Researcher: Which surface of the target does this antibody Fv cover? These are the sequences.

Target, a ChrR-like cupin domain-containing protein from Pseudomonadota: MLHLTKSARQYEETGIPGVRFSTVWGENGTGSDFIAFEAGARFPLHDHEGPEEILMVSGKIRFGDLVMSPGDYLRMGPGEQHDAEALEDSVFFLAHIGGAIIKE

Starting Fv: VH: QVQLVQSGAEVKKPGASVKVSCKASGYTFKYILYHWVRQAPGQGLEWMGRIAPYNGDTKYAPRLQDRVTMTRDTSTSTVYMELSSLRSEDTAVYYCASKFFWEAYWGQGTTVTVSS VL: DVVMTQSPLSLPVTLGQPASISCKSSQSLPENQITFSLNWFQQRPGQSPRRLIYQVSTRDPGVPDRFSGSGSGTDFTLKISRVEAEDVGVYYCLQIKNDRFLFGQGTRLEIK

Structure prediction before any mutation:
């Protein structure tokens, strides 16, 4: 059993400006993370090595053509490319197999 | 796999400038932050600054901001660090480093020797 | 400005025994933790620095499980449960804040 409180999250820069992550667990690129975007931050067009599941926690992010609000869920897999842009300071939960493959 | 390959060793005289290059391979260059860190002989690690290649944005360590310039060339996937008005205390190994989420990469280091 | 202070600066250890390295931040962040992180690096003689731990306690891939990180607030610790000959080198803590790296001064680990 793994329990991580909100106050125990330790965010680190992803290398993409304005995008940070706090790992819940991870092994060989598979795991779960909280992802934080500053308002206006952009993640470039990317593909996925494996499936990913996103649950919006706070804020508002555009994932491709979809605008996601708290409580919204998105599942994507290989071949389903998209970009992302935070419309306000935002956090989402991410469960994934593998990582992002930057396309631009 | 990602590799950061730096330019070769340099010997400079006081008052000169040095420009060290760091070429990235193995993934898309322009969306990843690149940092420069140096280490004088027998000393610890000193952060010099970082650059965001997609727009050229830089942040410099306050101690060095008047003498350091970081640039990039997206066509060659290369970042540069230039240090001017060199002094003997600038003798160090200069490292470039990058990260993408949980992945972190360091160049092999570039020795810069400043001597009369 | 925030200063990262390591102790001890020199750590002689008998092969096979545990080792512990402390890193203290001079200032707790009064804001949120979103801009705060703590990494541990190892630098073997003649080599580039290698990250061992990020986000306080998460090991990089390929880092042996004898390395562990812990801590909160201003106090952080790197532990090696059983020191091996290959662990000789200098260990640095790193705080990342607002895209800036703040290194500790280093702890030299040697086999005595």
């Amino acid at each position: 059993m793994l329990h991580l409180t909100k106050s125990a999250r330790q965010y680190e820069e992803t290398g993409i400006p304005g995008v940070r992550f706090s790992t819940v667990w991870g092994e060989n690129g598979t795991g779960s993370d909280f992802i934080a975007f500053e308002a206006g931050a952009r993640f470039p067009l990317h593909d996925h090595e494996g499936p990913e599941e996103i649950l919006m926690v706070s804020g508002k992010i555009r994932f491709g053509d979809l605008v996601m609000s708290p409580g919204d869920y998105l599942r994507m897999g290989p071949g389903e490319q998209h970009d992302a842009e935070a419309l306000e300071d935002s956090v989402f939960f991410l469960a994934h197999i593998g990582g992002a493959i930057i396309k631009e | 796999q990602v590799q950061l390959v730096q330019s070769g060793a340099e010997v400079k005289k006081p008052g000169a400038s040095v420009k060290v290059s760091c070429k990235a391979s193995g993934y898309t260059f322009k969306y990843i932050l690149y940092h420069w860190v140096r280490q004088a002989p027998g000393q610890g690690l000193e952060w010099m600054g970082r650059i965001a290649p997609y727009n050229g944005d830089t942040k410099y360590a306050p101690r060095l901001q008047d003498r350091v310039t970081m640039t990039r060339d997206t066509s060659t996937s290369t970042v540069y660090m230039e240090l001017s008005s060199l002094r003997s205390e600038d003798t160090a190994v200069y490292y470039c480093a990058s990260k993408f989420f949980w992945e972190a990469y360091w160049g092999q280091g570039t020795t810069v020797t400043v001597s009369s | 400005d925030v200063v990262m202070t390591q102790s001890p600066l020199s750590l002689p250890v008998t092969l096979g025994q545990p080792a512990s390295i402390s890193c203290k931040s001079s200032q707790s962040l009064p804001e949120n933790q979103i801009t705060f992180s703590l990494n541990w690096f190892q630098q073997r003689p003649g080599q580039s620095p290698r990250r061992l731990i990020y986000q306080v306690s998460t090991r990089d891939p390929g880092v042996p499980d004898r390395f562990s990180g812990s801590g909160s607030g201003t106090d952080f610790t790197l532990k090696i449960s059983r020191v091996e000959a290959e662990d000789v080198g200098v260990y640095y803590c790193l705080q990342i804040k607002n895209d800036r790296f703040l290194f500790g001064q280093g702890t030299r680990l040697e086999i005595k």

Modeller: It covers the target's loop from Tyr11 to Pro17 and a neighbouring patch that includes Phe21, Phe43, His96 and Ile102. Numbering is sequential along each chain; binder residues are marked VH or VL, and the rest are the target's. All structures and binding effects here are computed, not measured. Each variant is compared with the reference, the best design so far.

Researcher: VH Phe100, in CDR-H3, packs against Ile16 and Ile102. What is your verdict on tyrosine in its place?

Modeller: Neutral; predicted binding is flat. Tyrosine keeps both contacts and hydrogen-bonds to the backbone of the target's Ala100, but a few contacts elsewhere lapse, perhaps offsetting that gain.

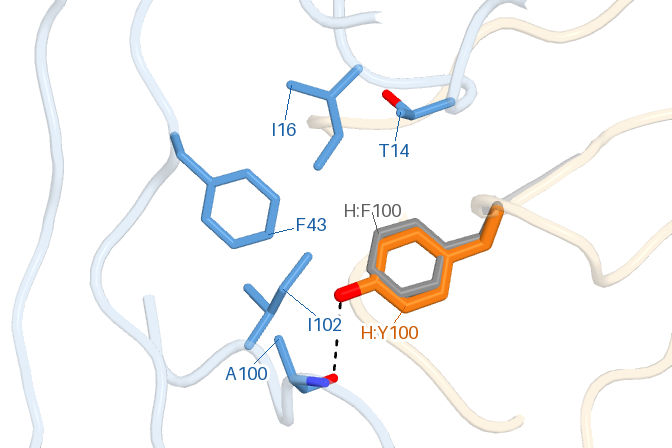
Tyrosine in place of VH Phe100 near Ile16, Ala100 and Ile102, with the old side chain gray, the new one orange and target residues blue. Throughout, dashed lines are the polar contacts of just the one model drawn; some don't hold up in repeat predictions, and the text doesn't count them.

Researcher: VL Asn98, in CDR-L3, has no steady target contact. Suppose isoleucine replaced it. Would binding be poorer?

Modeller: Yes, it is predicted to be poorer. Isoleucine makes no steady contact either, and neighbouring VL Asp99 stops packing against Glu13. The effect may be indirect, through the loop's shape.

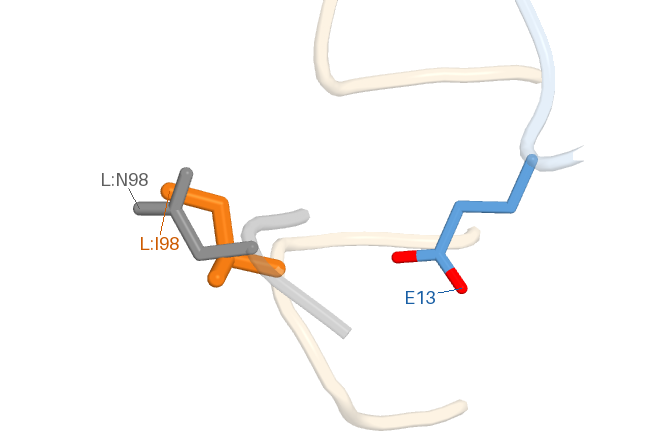
Isoleucine in place of VL Asn98, shown with Glu13.

Researcher: VH Lys99 forms a salt bridge with Glu12, VH Phe100 meets the two isoleucines, and VL Ile34 rests on Tyr11. Does binding survive threonine in place of Lys99, serine in place of Phe100 and valine in place of Ile34?

Modeller: No, predicted binding weakens greatly, and the complex cannot be placed with confidence. Removing a charge pair and an aromatic ring together plausibly costs too much, but this variant cannot apportion the blame.

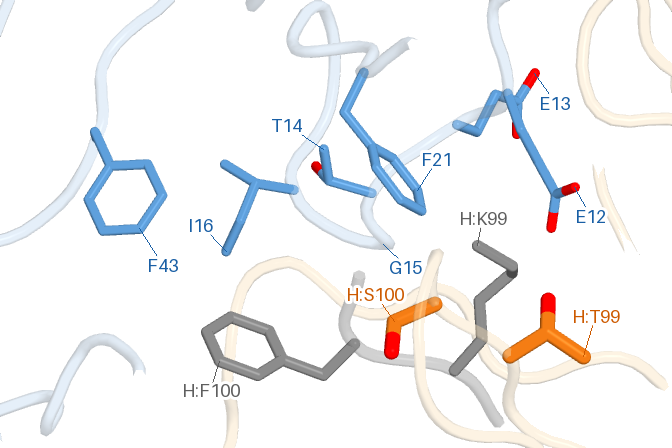
Threonine and serine in place of VH Lys99 and Phe100, laid onto the earlier pose near Glu12 and Ile16.

Researcher: Is valine in place of VL Ile34, the CDR-L1 residue on Tyr11, an upgrade by itself?

Modeller: No, it is computed to be a sideways move. Valine holds no steady contact, so that packing seems dispensable, which points to the VH mutations as the main trouble in the previous variant.

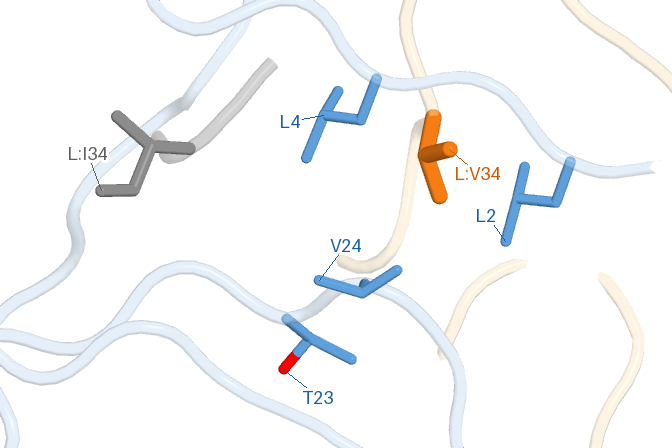
Valine in place of VL Ile34, with the old binder laid onto the new pose and Leu2, Leu4, Thr23 and Val24 shown.

Researcher: VH Phe101, in CDR-H3, packs against Thr14, Phe21 and Phe43 and shares a backbone hydrogen bond with Thr14. VL Ser37 and VL Ile96 both touch Glu12. How do you judge methionine in place of Phe101, asparagine in place of Ser37 and methionine in place of Ile96?

Modeller: Unfavourable; predicted binding goes down. The pose shifts, and neither methionine finds a steady contact. VL Asn37 hydrogen-bonds to Glu12, but the salt bridge from VH Lys99 disappears. Losing the ring may unseat the binder, though the mutations are not separated here.

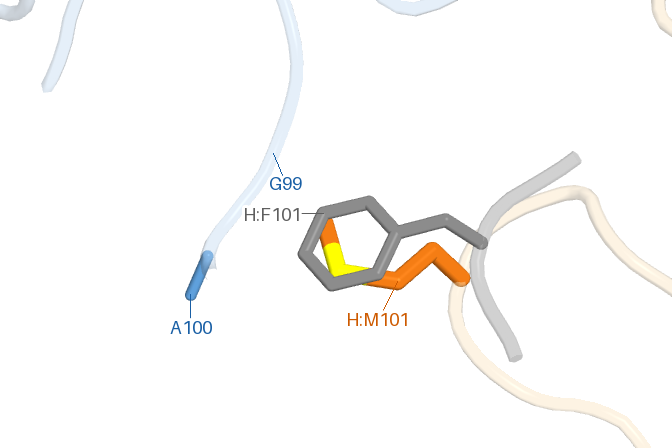
Methionine in place of VH Phe101, with the old binder laid onto the new pose beside the target's Gly99 and Ala100.

Researcher: Suppose the only mutation were leucine in place of VH Phe101, against Thr14, Phe21 and Phe43. Would that be a poorer binder?

Modeller: Yes, the prediction is a poorer one. Leucine keeps the backbone bond and the packing on Thr14 and Phe43, but loses Phe21. It is probably too small to span both target rings.

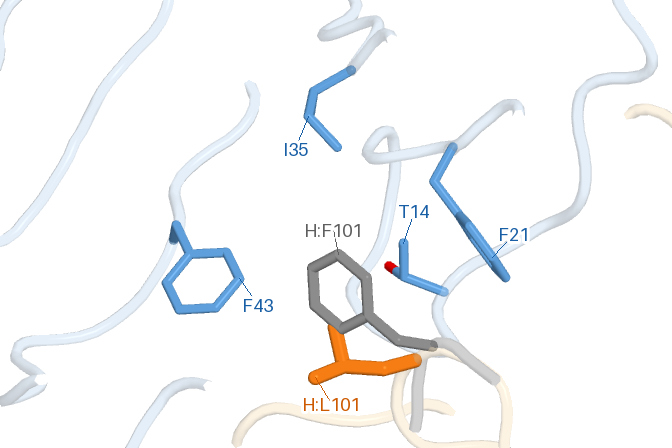
Leucine in place of VH Phe101 among Thr14, Phe21, Ile35 and Phe43.

Researcher: VH Leu33, in CDR-H1, lies on Gly15, and VL Phe36 grazes Gln10 and Tyr11. Does binding hold up with asparagine in place of Leu33, methionine in place of Phe36, and tyrosine in place of VH Phe101 in its aromatic pocket?

Modeller: No, it is expected to weaken sharply. Tyrosine retains the phenylalanine's contacts, VH Asn33 makes a backbone hydrogen bond with Gly15, and VL Met36 only brushes Gln10. VH Tyr54 leaves Pro17, and VH Trp102 leaves Phe21. Polar groups at formerly nonpolar contacts may be costly, but no single mutation can be blamed.

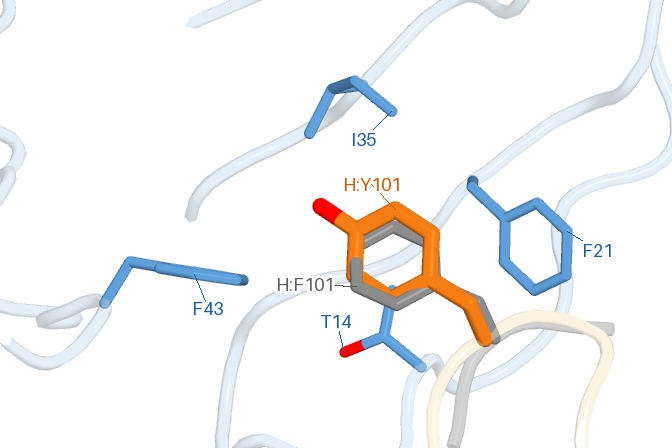
Tyrosine in place of VH Phe101 beside Thr14, Phe21, Ile35 and Phe43.

Researcher: Is isoleucine in place of VH Phe101, in that same pocket, an upgrade over the reference?

Modeller: No, it is a large predicted downgrade. Isoleucine touches Thr14 and Phe21 but loses Phe43 and the backbone bond. Branching close to the backbone may distort the loop, so hydrophobicity alone seems insufficient.

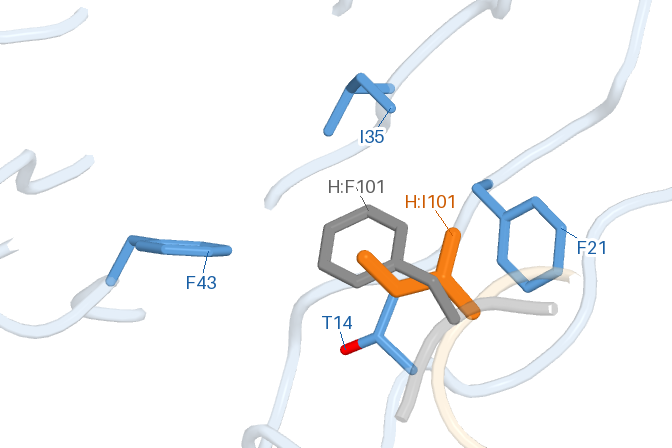
Isoleucine in place of VH Phe101 near Thr14, Phe21, Ile35 and Phe43.

Researcher: VH Tyr54, in CDR-H2, sits against Pro17. What verdict does leucine get in its place?

Modeller: Favourable; predicted binding goes up, and this becomes the reference. Leucine packs on the same proline, so the contacts do not explain the gain. A compact aliphatic side chain may simply fit that nonpolar ring better.

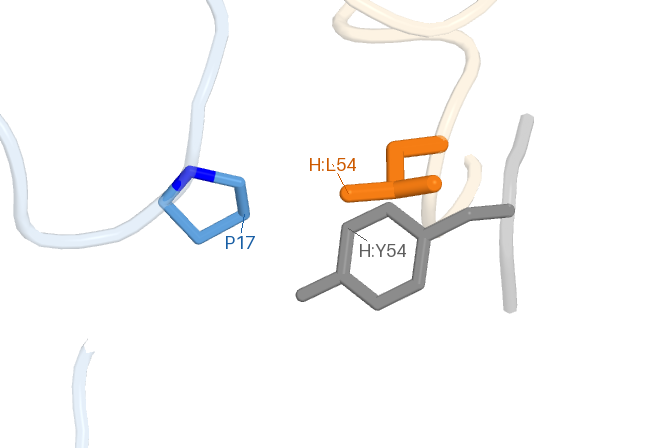
Leucine in place of VH Tyr54 beside Pro17.

Researcher: VH Trp102, in CDR-H3, packs against Phe21 and His96. With arginine in its place, would the Fv be a poorer binder?

Modeller: No, a better one in the prediction, and the reference now carries both mutations. Arginine forms a salt bridge with Asp33, hydrogen-bonds to His96 and lies against Thr23 and Gly26. Some packing elsewhere lapses, including VH Leu54 on Pro17. The site appears to reward a long side chain that brings positive charge to the aspartate.

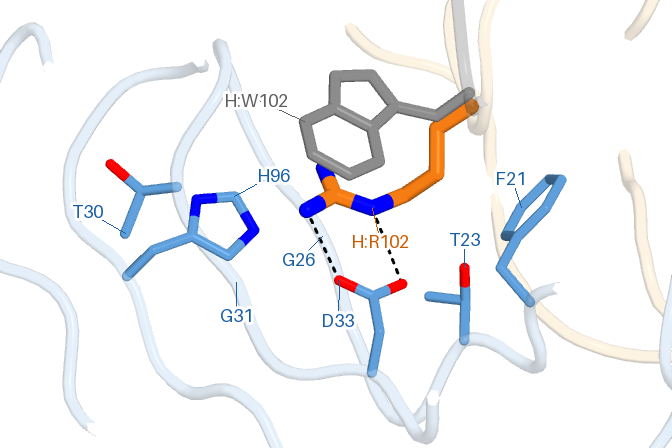
Arginine in place of VH Trp102 among Phe21, Thr23, Gly26, Asp33 and His96.

Researcher: VH Ile32 skims Gly15. In CDR-L2, VL Val56 packs against Gln10, and VL Thr58 grazes Thr23, Val24 and Gly26. Does binding survive tyrosine in place of Ile32, leucine in place of Val56 and asparagine in place of Thr58?

Modeller: Yes, predicted binding is intact, though no better. VH Tyr32 has no steady contact, VL Leu56 makes a backbone hydrogen bond to Gln10, and VL Asn58 packs on Thr23. These peripheral exchanges seem to count for little overall.

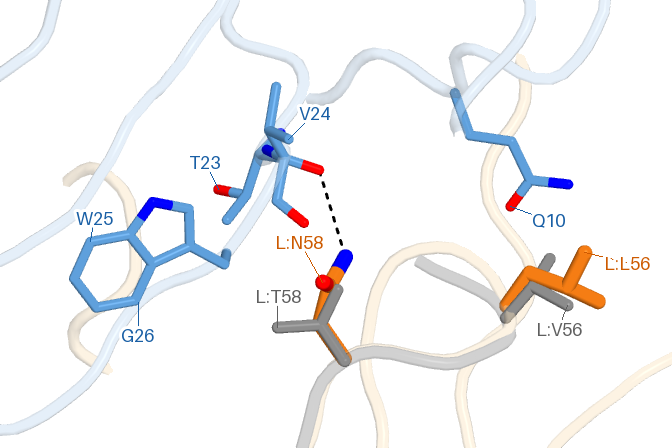
Leucine and asparagine in place of VL Val56 and Thr58 near Gln10, Thr23 and Val24.

Researcher: Taken alone, is asparagine in place of VL Thr58, with its light touch on Thr23, Val24 and Gly26, an upgrade?

Modeller: No, the modelled result is about level. Asparagine now has no steady contact. VH Arg102 loses its hydrogen bond to His96 while VH Leu54 regains Pro17, so small changes may cancel.

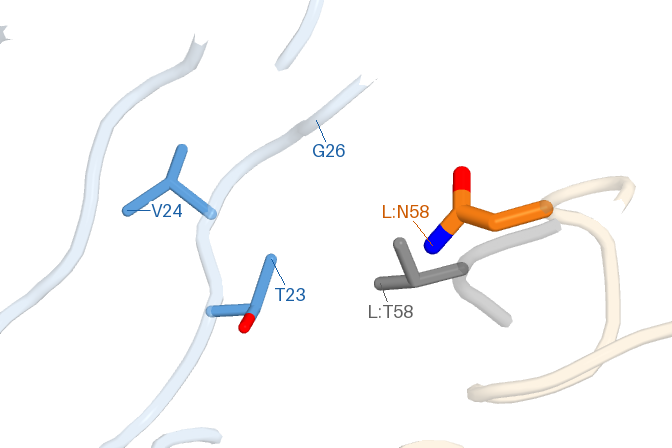
Asparagine in place of VL Thr58, shown with Thr23, Val24 and Gly26.

Researcher: In CDR-H2, VH Ala52 just reaches Gly15 and VH Asn55 just reaches Pro17, while VL Val56 packs against Gln10. What is the verdict on arginine in place of Ala52, aspartate in place of Asn55 and isoleucine in place of Val56?

Modeller: Favourable; computed binding rises, and all three join the reference. VH Arg52 forms a salt bridge with Glu13 and packs along Gly15 and Pro17, and VH Leu54 returns to Pro17. The aspartate and isoleucine keep their predecessors' contacts. Charge pairing with the acidic loop is a plausible reason, but the gain belongs to the set.

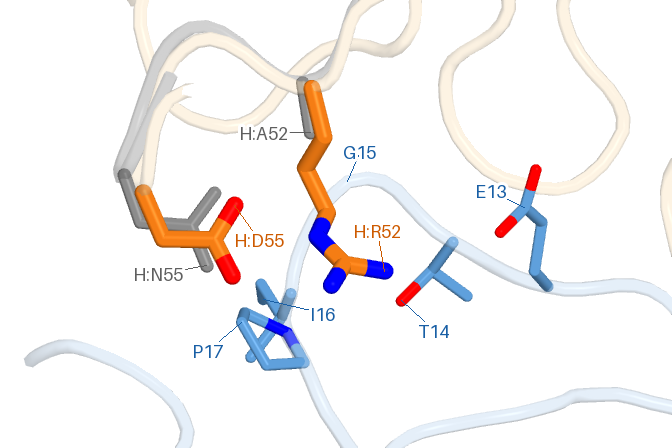
Arginine and aspartate in place of VH Ala52 and Asn55 beside Glu13, Gly15 and Pro17.

Researcher: VL Phe36, in CDR-L1, has only glancing contact with Gln10 and Tyr11. Suppose threonine took its place. Would binding suffer?

Modeller: No, it is predicted to be about as good as before. Threonine brushes Gln10 and Thr23. Elsewhere, VH Lys59 gains a salt bridge with Glu13, while VH Arg102 loses Phe21 and its bond to His96. The ring at this position seems unnecessary.

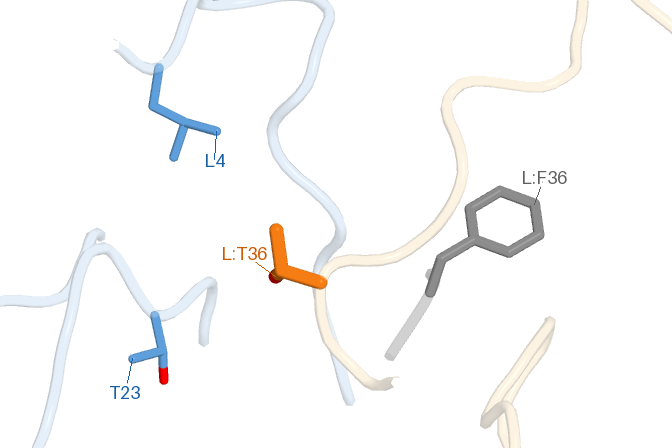
Threonine in place of VL Phe36, with the old binder laid onto the new pose near Leu4 and Thr23.

Researcher: VH Leu33 now packs along Glu13, Thr14 and Gly15. Does binding come through intact with arginine in its place?

Modeller: No, predicted binding falls steeply. The arginine forms a salt bridge with Glu13, but leucine's packing goes, and both VH Arg50 and VH Arg52 lose their bridges to that glutamate. It probably crowds out existing partners while removing a snug nonpolar contact.

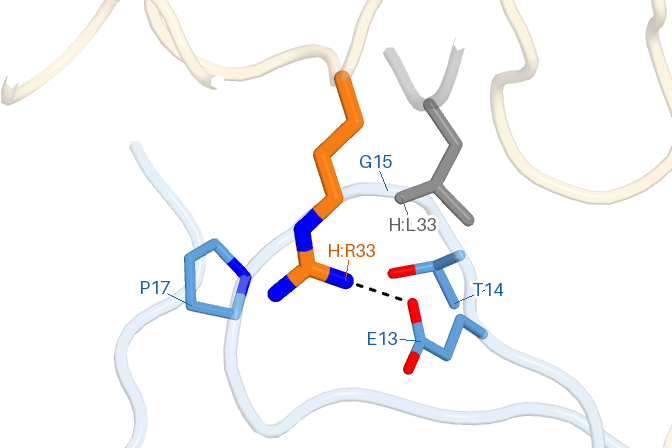
Arginine in place of VH Leu33 beside Glu13, Thr14, Gly15 and Pro17.

Researcher: VH Ile32, in CDR-H1, skims Gly15. Is tyrosine in its place an upgrade on its own?

Modeller: No, the prediction is a sideways move. Tyrosine also only skims Gly15, so its extra bulk apparently adds no useful contact.

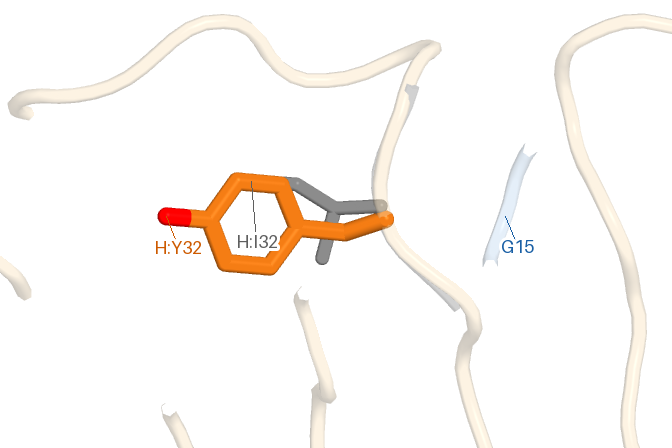
Tyrosine in place of VH Ile32 near Gly15.

Researcher: VL Thr35 grazes Tyr11, and VL Thr58 grazes Thr23, Val24 and Gly26. VL Asp99 bridges to Arg20 but also presses against the like-charged Glu13. How do you rate aspartate in place of Thr35, asparagine in place of Thr58 and glycine in place of Asp99?

Modeller: Neutral; expected binding is flat. VL Asp35 takes up a salt bridge with Arg20 and makes a backbone hydrogen bond with Tyr11. VL Asn58 packs on Thr23, and VL Gly99 hardly meets Glu13. One bridge seems to replace another, and removing the like-charge pair brings no net gain in this combination.

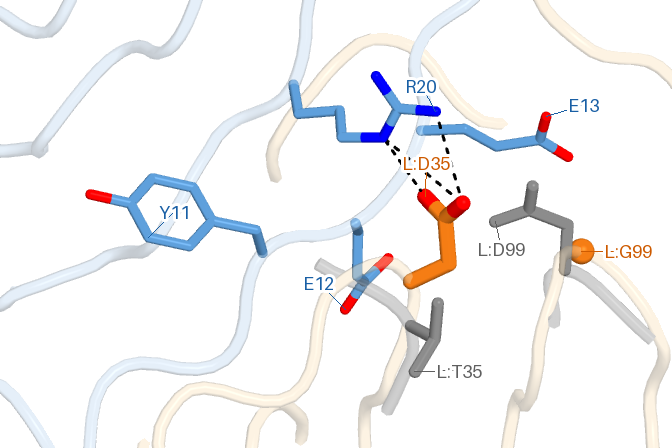
Aspartate and glycine in place of VL Thr35 and Asp99 near Tyr11, Glu13 and Arg20.

Researcher: Which design is best overall?

Modeller: The one with arginine in place of Ala52, leucine in place of Tyr54, aspartate in place of Asn55 and arginine in place of Trp102 in VH, plus isoleucine in place of Val56 in VL. It is predicted to bind far better than the starting Fv, with a confidently modelled interface.

Its sequences: VH: QVQLVQSGAEVKKPGASVKVSCKASGYTFKYILYHWVRQAPGQGLEWMGRIRPLDGDTKYAPRLQDRVTMTRDTSTSTVYMELSSLRSEDTAVYYCASKFFREAYWGQGTTVTVSS VL: DVVMTQSPLSLPVTLGQPASISCKSSQSLPENQITFSLNWFQQRPGQSPRRLIYQISTRDPGVPDRFSGSGSGTDFTLKISRVEAEDVGVYYCLQIKNDRFLFGQGTRLEIK

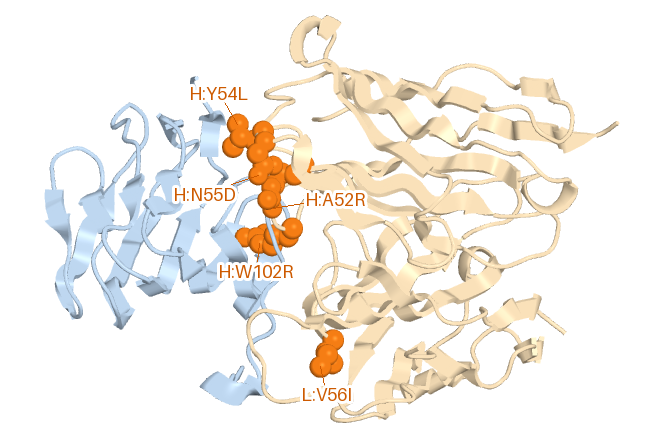
The whole final complex, with the target pale blue, the binder pale orange and the side chains that differ from the start as orange spheres.

Researcher: So what does this target want from a binder?

Modeller: The predictions favour a nonpolar centre flanked by well-placed positive charges. Phenylalanine at VH 101 spans Thr14, Phe21 and Phe43, an aromatic ring at VH 100 meets Ile102, and leucines at VH 33 and 54 rest on the Glu13 to Pro17 loop. Around them, VH Lys99 pairs with Glu12, VH Arg50 and Arg52 with Glu13, and VH Arg102 with Asp33. VL Gln55 adds hydrogen bonds to Gln10, Glu12 and Thr23, though it is never varied.

VH 32 and VL 34, 36 and 58 tolerate the replacements tried. The predictions argue against aliphatic residues at VH 101, stripping VH Lys99 and Phe100 together, isoleucine at VL 98, and arginine at VH 33, where Glu13 already has partners.